# Design review: a nanobody against an Alicyclobacillus YciI family protein

The target was a YciI family protein from Alicyclobacillus, possibly a single domain of it.

Target sequence: MKHVALLTEGTQPACEGIVEEHRKYLTELRLKGLLASSGPFQNVTGGLLIYNVADFDAALEIIRHDPIIESGCRHFELYTWANQD

Starting nanobody (VHH): QVQLQESGGGLVQAGGSLRLSCTASGRTSSVFYMGWFRQAPGKEREFVATVYTLTSRTDYADSVKGRFTISRDNAKNTVYLQMNSLKPEDTAVYYCAARGLLRGNGPESYAYWGQGTQVTVSS

A model of the two together, with the target as the first chain:
Amino acid sequence: MKHVALLTEGTQPACEGIVEEHRKYLTELRLKGLLASSGPFQNVTGGLLIYNVADFDAALEIIRHDPIIESGCRHFELYTWANQD
Amino acid sequence: QVQLQESGGGLVQAGGSLRLSCTASGRTSSVFYMGWFRQAPGKEREFVATVYTLTSRTDYADSVKGRFTISRDNAKNTVYLQMNSLKPEDTAVYYCAARGLLRGNGPESYAYWGQGTQVTVSS
């Protein structure tokens, strides 16, 4: 199981410094093996994050701590993905 | 398992300062929050402060905001509690605690505990 976060444009207008804190957070998740993949969309504001956790509530706690979500710079939708290897 | 080792307690006069430390060892990959609770004589153990280890985001009990600061040493799995402007009502045994990702900040959410260190604030 993976958990997939779809990030979309939020309501906060001033986000430049928050993007750097977001990147630092993703680096920490990757070091703990919790982030399988990530990337911004090229044609719209937002991106996709794929978490390596088995539990939806763990994924929810991870994304709620993301500076880009806490700030209101992005909204998220979170999905449990039964990925087929 | 995770083991927590506290230090830094002692006797101090009101208005004074102390710095507590807590080092986590063992299976620290399961630790996502580290923090402090305290227990005064005849009272229940209460939340003091916590830090989320991945962003260093902190949270504090209302009774200590502005006086206590929790911080983290990135390299050593160590957190510190800087306690300033101490009051007699801060007298308690202070416990380091650690937990995973789930649940809130109550003591029932914390899986790992230190032995406690006494802080005594005299008037």
């Amino acid at each position: 199981m993976k958990h997939v976060a779809l990030l979309t444009e939020g309501t906060q207008p001033a986000c430049e410094g928050i993007v750097e804190e977001h990147r630092k957070y993703l680096t920490e998740l990757r070091l703990k093996g919790l982030l399988a993949s990530s990337g911004p969309f090229q044609n719209v504001t937002g991106g996709l994050l794929i978490y390596n956790v088995a539990d939806f509530d763990a994924a929810l706690e991870i994304i709620r701590h993301d500076p880009i979500i806490e700030s209101g710079c992005r909204h998220f939708e979170l999905y449990t993905w039964a990925n087929q290897d | 398992q995770v083991q927590l080792q506290e230090s830094g307690g002692g006797l101090v006069q009101a208005g004074g300062s102390l710095r507590l430390s807590c080092t986590a060892s063992g299976r620290t990959s399961s630790v996502f929050y580290m923090g402090w609770f305290r227990q005064a004589p005849g009272k229940e153990r209460e939340f003091v402060a916590t830090v989320y280890t991945l962003t260093s985001r902190t949270d504090y009990a209302d009774s200590v905001k502005g006086r206590f600061t929790i911080s983290r040493d990135n390299a050593k799995n160590t957190v510190y509690l800087q306690m300033n402007s101490l009051k007699p009502e801060d007298t308690a045994v202070y416990y380091c605690a650690a937990r995973g990702l789930l649940r809130g900040n109550g003591p029932e959410s914390y899986a790992y505990w230190g032995q406690g260190t006494q802080v005594t604030v005299s008037s």

The site was mostly helical, with acidic side chains (E28, D57, E61, E70) and a lysine (K32) alongside Y25, L34, A58, I62 and H65. Numbering is sequential along each chain and follows no antibody scheme. None of these nanobodies was made or assayed; all structures and binding outcomes were computed.

At the start, the binder's CDR1 loop met target K32, L34, E61 and H65. CDR2 reached Y25, E28, K32, H65 and E70, while CDR3 covered D57, A58, E61 and I62. Each variant was built on the running best, initially the starting nanobody, and compared with it.

## 1. F32Y and R99Y

F32Y with R99Y appeared strongly detrimental to predicted binding. In CDR1, binder F32 had rested against target K32 and L34, and in CDR3, R99 had formed a salt bridge with target E61. The mutations added a hydroxyl to the first side chain and removed the charge from the second. The variant could not be placed reliably on the target, and neither change could be singled out. Both were discarded.

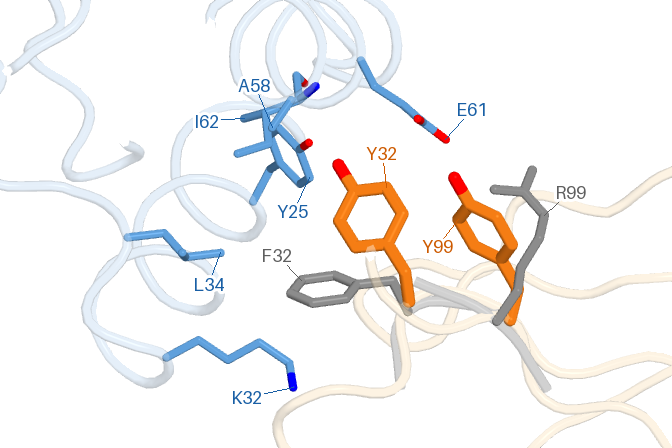
F32Y and R99Y laid onto the earlier pose near target K32, L34 and E61, with old side chains gray, new ones orange and target residues blue. Here and below, any dashes link polar atoms that lie close in one sampled model; only those that persist from model to model count as bonds in the text.

## 2. F32E and T53L

Under F32E and T53L, predicted affinity for the target went up. Binder E32 gave up the phenylalanine's contact with target L34, but still lay against target K32 and now formed a salt bridge with it. Binder V31 also gained a backbone hydrogen bond to that lysine. Position 53 in CDR2 made no lasting target contact before or after. Charge pairing was therefore the likelier explanation, although an indirect effect of L53 remained possible. This variant became the running best.

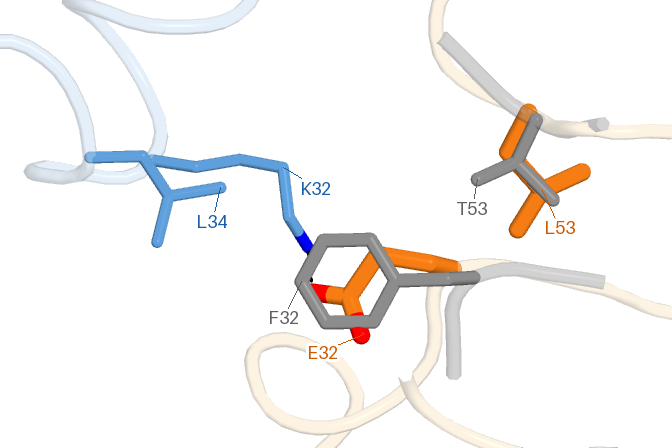
F32E and T53L, shown with target K32 and L34.

## 3. Y52W and L101Y

The Y52W, L101Y variant was one to drop, predicted to bind the target far worse. Binder Y52 in CDR2 had hydrogen-bonded to target Y25 and nestled against Y25 and H65, while L101 in CDR3 had lain against target E61 and I62. Both replacements were bulkier and may have crowded these surfaces, but there was no dependable model of the complex to confirm it.

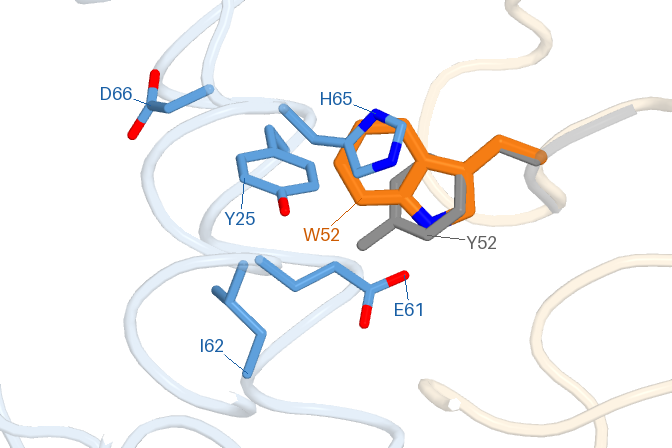
Y52W superimposed on the earlier pose, with target Y25, E61, I62 and H65.

## 4. T28I and S29N

In simulations of the complex, the T28I, S29N variant bound more favorably than the running best. In CDR1, N29 kept the serine's backbone hydrogen bond to target K32 and added a side-chain one, plausibly because its longer amide could reach the lysine. Binder T28 had only grazed K32, and I28 made no persistent contact. The new bond may explain the gain, though the mutations were not tried separately. Both were carried forward.

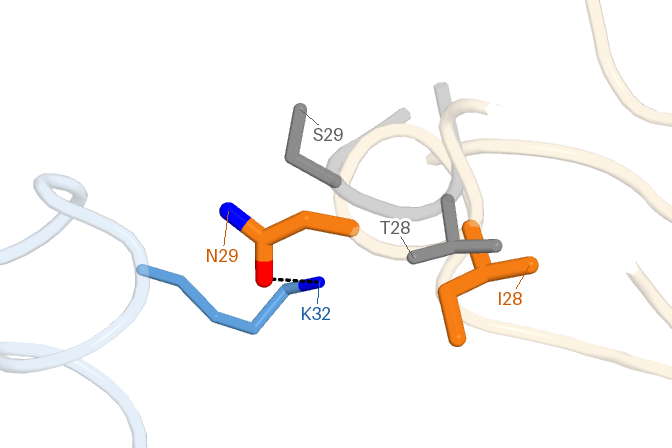
S29N and T28I, shown with target K32.

## 5. E32R and R57N

With E32R and R57N in place, predicted affinity worsened sharply. Binder E32 had paired with target K32. Binder R57 in CDR2 had lain against target E70 in a salt bridge and hydrogen-bonded to the backbone of H65. No trustworthy binding geometry emerged, perhaps because arginine put a positive charge beside the lysine while the short, neutral asparagine could not replace the ion pair with E70. Neither mutation was kept.

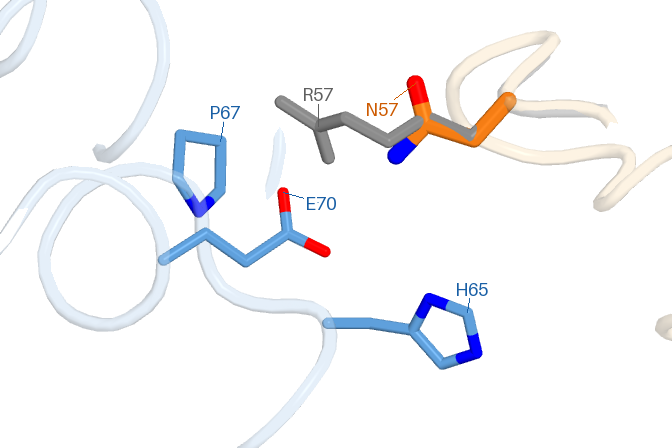
R57N laid onto the earlier pose, with target H65, P67 and E70.

## 6. R103G and G106S

For the binder carrying R103G and G106S, modelled association with the target was favored over the running best. In CDR3, R103 had only brushed target E61, and G103 made no sustained contact; nor did position 106 in either form. Elsewhere, binder R99 lost its salt bridge with E61, and Y33 lost its close packing against target E61 and H65 while keeping its hydrogen bonds. The contacts did not explain the gain, which may have come from a change in loop shape. The variant became the running best.

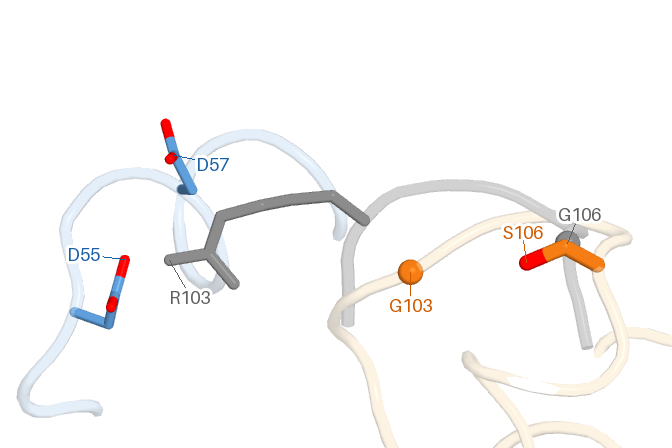
R103G and G106S, shown with target D55 and D57.

## 7. Y52I and L54R

Y52I with L54R appeared highly detrimental to computed binding and was rejected. Binder L54 in CDR2 had sat among target Y25, E28, L29 and K32, where an arginine would bring extra length and a positive charge near the lysine. Isoleucine at 52 lacked the ring and hydroxyl that had engaged target Y25. Either change could explain why the variant found no well-defined position on the target.

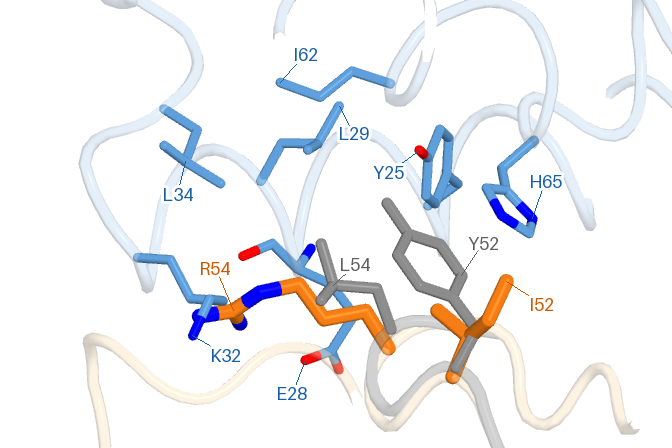
L54R and Y52I superimposed on the earlier pose, with target Y25, E28, L29, K32 and H65.

## 8. Y52W and L102G

Under Y52W and L102G, predicted affinity went down steeply, and the running best stood. Binder W52 still lay against target Y25 and H65 but lost the hydrogen bond to Y25. In CDR3, G102 gave up the leucine's contact with target D57 and A58 and made a backbone hydrogen bond to E61.

The effects spread across the binder. N29 lost its backbone bond to target K32, E32 its packing against that lysine, and Y33 its hydrogen bond to target H65. New contacts from binder Y33 and R99 to E61, and from R57 to H65, evidently did not compensate. The tyrosine hydroxyl, the leucine's bulk or both may have kept the nanobody seated.

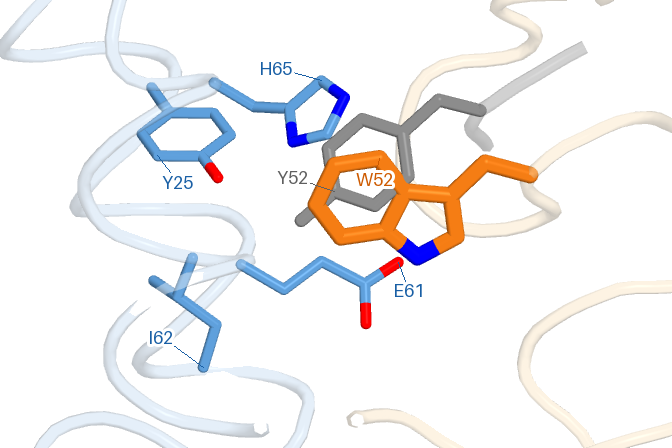
Y52W, shown with target Y25, E61, I62 and H65.

## 9. L54H and T55Q

The L54H, T55Q variant was dropped, as it was expected to bind much more weakly. Binder L54 and T55 had both leaned on target Y25, with the leucine also reaching E28, L29 and K32. Histidine and the longer glutamine may have been too polar or poorly shaped for this partly hydrophobic patch, though the modelled complex was too uncertain to show their contacts.

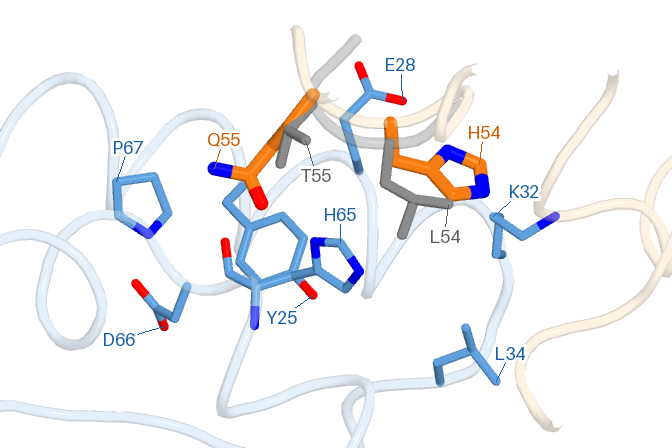
L54H and T55Q laid onto the earlier pose, with target Y25, E28, K32 and H65.

## 10. N29T and Y33V

In simulations, the N29T, Y33V variant bound far less favorably than the running best and was set aside. Binder N29 had held target K32 through a backbone hydrogen bond, which threonine could in principle retain. Binder Y33 in CDR1 had hydrogen-bonded to target E61 and H65, which a valine side chain could not do. That made Y33V the stronger suspect, but no reliable structure was available to check.

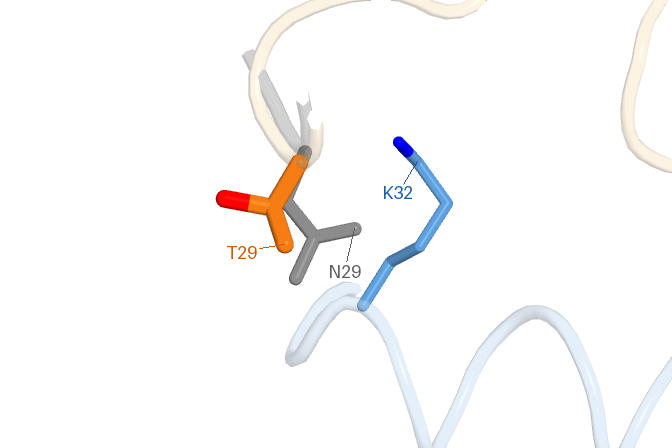
N29T superimposed on the earlier pose, with target K32.

## 11. E32D and L54V

With E32D and L54V, computed affinity worsened greatly, so neither was retained. Each mutation shortened a side chain while preserving its character. Binder D32 kept the salt bridge with target K32 but no longer lay along it, and V54 touched the same target residues as the leucine: Y25, E28, L29 and K32. Such modest contact changes only partly explained the loss, and suggested that reach and snugness mattered at one or both positions.

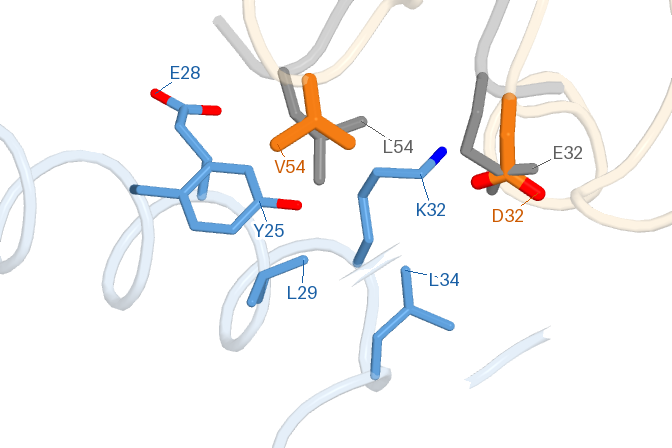
L54V and E32D, shown with target Y25, E28, L29, K32 and L34.

## 12. Y52T and T55S

For the binder carrying Y52T and T55S, predicted association was heavily disfavored relative to the running best, which stayed in place. Both mutations trimmed CDR2 side chains that had touched target Y25, and the variant had no convincing docked arrangement. Threonine at 52 retained a hydroxyl, but probably could neither reach Y25 with it nor cover target H65 as the ring had.

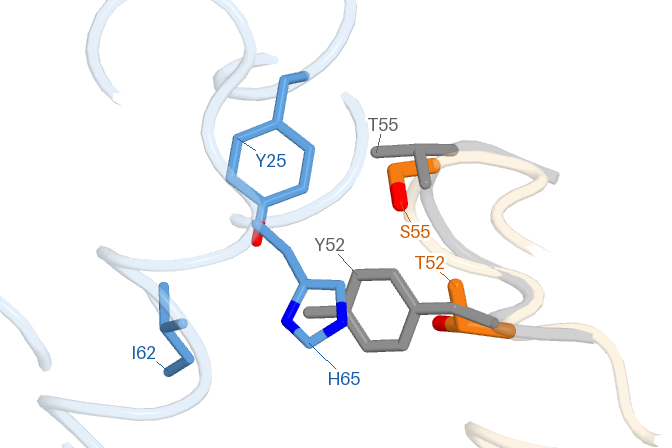
Y52T and T55S, shown with target Y25, I62 and H65.

## 13. I28Y and Y33N

I28Y with Y33N appeared very damaging to predicted binding and was not adopted. Binder I28 had made only glancing contact with target K32, whereas Y33 had hydrogen-bonded to target E61 and H65. Asparagine could form such bonds, but may have been too short to do so here. The binder's placement was unresolved, so harm from the bulky Y28 could not be excluded.

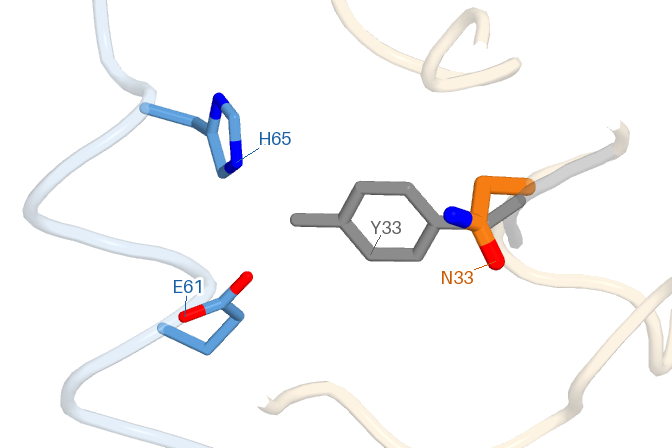
Y33N laid onto the earlier pose, with target E61 and H65.

## 14. Y33K and Y52T

Under Y33K and Y52T, expected affinity fell far below that of the running best, and both were discarded. The binder's tyrosines had together engaged target Y25, E61 and H65. A lysine at 33 might have paired with E61, but no credible complex formed in the modelling. Any such attraction was probably too little to offset the loss of both tyrosines.

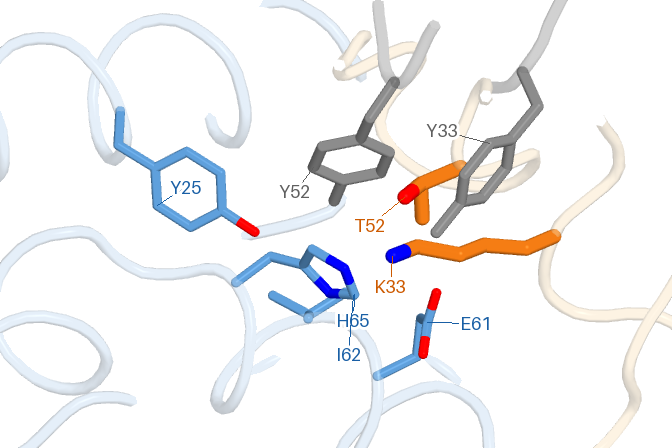
Y52T and Y33K, shown with target Y25, E61, I62 and H65.

## 15. V31I and Y52N

The V31I, Y52N variant was another to drop, with far weaker predicted binding. Binder V31 in CDR1 had bonded to target K32 through the backbone, which isoleucine need not have disturbed. Asparagine at 52 offered a polar group without the tyrosine's reach or its flat surface against target Y25 and H65. That seemed the likelier cause, although the variant's binding mode could not be established.

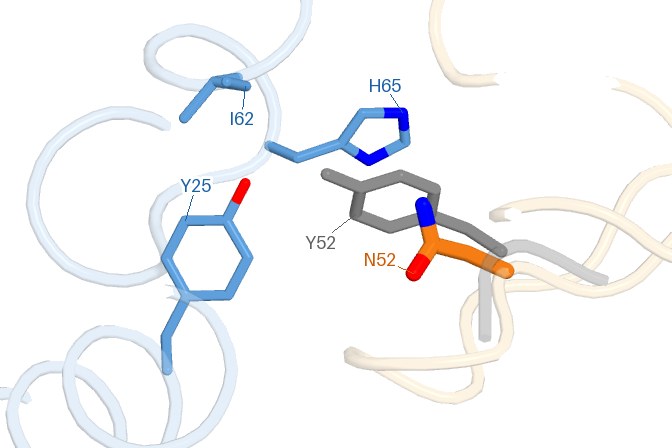
Y52N superimposed on the earlier pose, with target Y25, I62 and H65.

## 16. L54S and L102R

In simulations of the complex, the L54S, L102R variant bound much less favorably than the running best and was rejected. Serine removed most of the nonpolar surface that binder L54 had presented to target Y25, E28, L29 and K32. Arginine at 102 might have suited target D57 in charge, but replaced a leucine that had fitted against D57 and A58. The variant settled into no clear orientation, and either substitution could have been responsible.

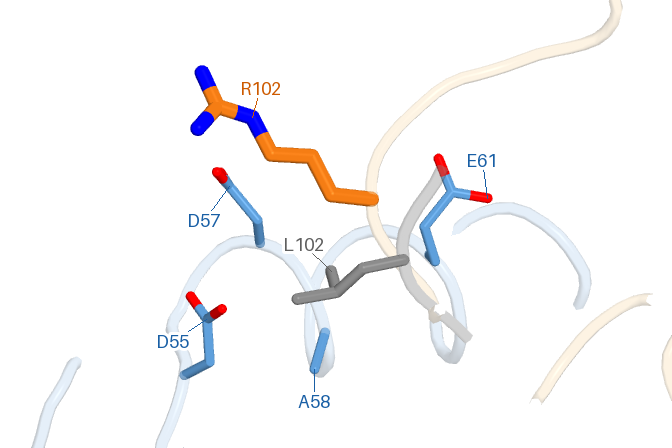
L102R, shown with target D55, D57, A58 and E61.

## The best design and what the target wants

The best design overall was variant 6, which carried T28I, S29N, F32E, T53L, R103G and G106S. It was predicted to bind far better than the starting nanobody, and its interface was modelled with confidence.

Final sequence: QVQLQESGGGLVQAGGSLRLSCTASGRINSVEYMGWFRQAPGKEREFVATVYLLTSRTDYADSVKGRFTISRDNAKNTVYLQMNSLKPEDTAVYYCAARGLLGGNSPESYAYWGQGTQVTVSS

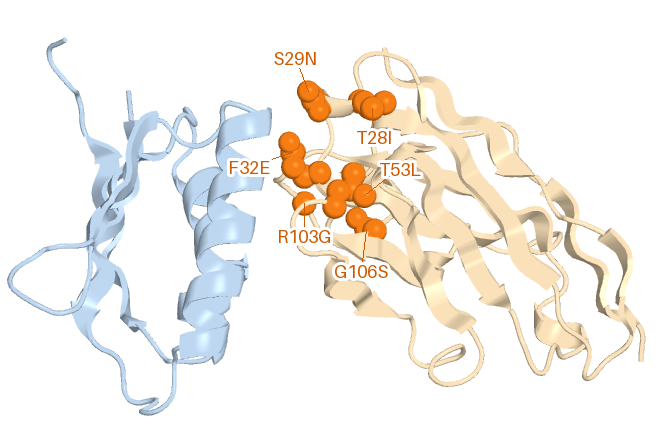
The whole final complex, with the target pale blue, the binder pale orange and side chains that differ from the start as orange spheres.

The predictions favored a CDR1 gathered around target K32, with glutamate at binder position 32 supplying both charge and packing, and N29 and V31 supplying backbone hydrogen bonds. The side-chain bond first seen from N29 did not persist in the final model. They also favored tyrosine at binder position 33, bonded to target E61 and H65, and at 52, bonded to target Y25 and resting against Y25 and H65.

Around those tyrosines, the preferred design kept leucine at 54 against target Y25, E28, L29 and K32, threonine at 55 beside Y25, and arginine at 57 paired with E70. Binder L101 and L102 covered target D57, A58, E61 and I62. The salt bridge from binder R99 appeared dispensable.

The predictions argued against replacing binder Y33 or Y52, shortening L54 or making it polar, exchanging the CDR3 leucines, or facing target K32 with a positive charge. Because mutations always came in pairs, these remained inferences about individual positions. Every predicted gain left those tyrosines and leucines in place and changed only residues that met target K32 or had little direct contact with the target.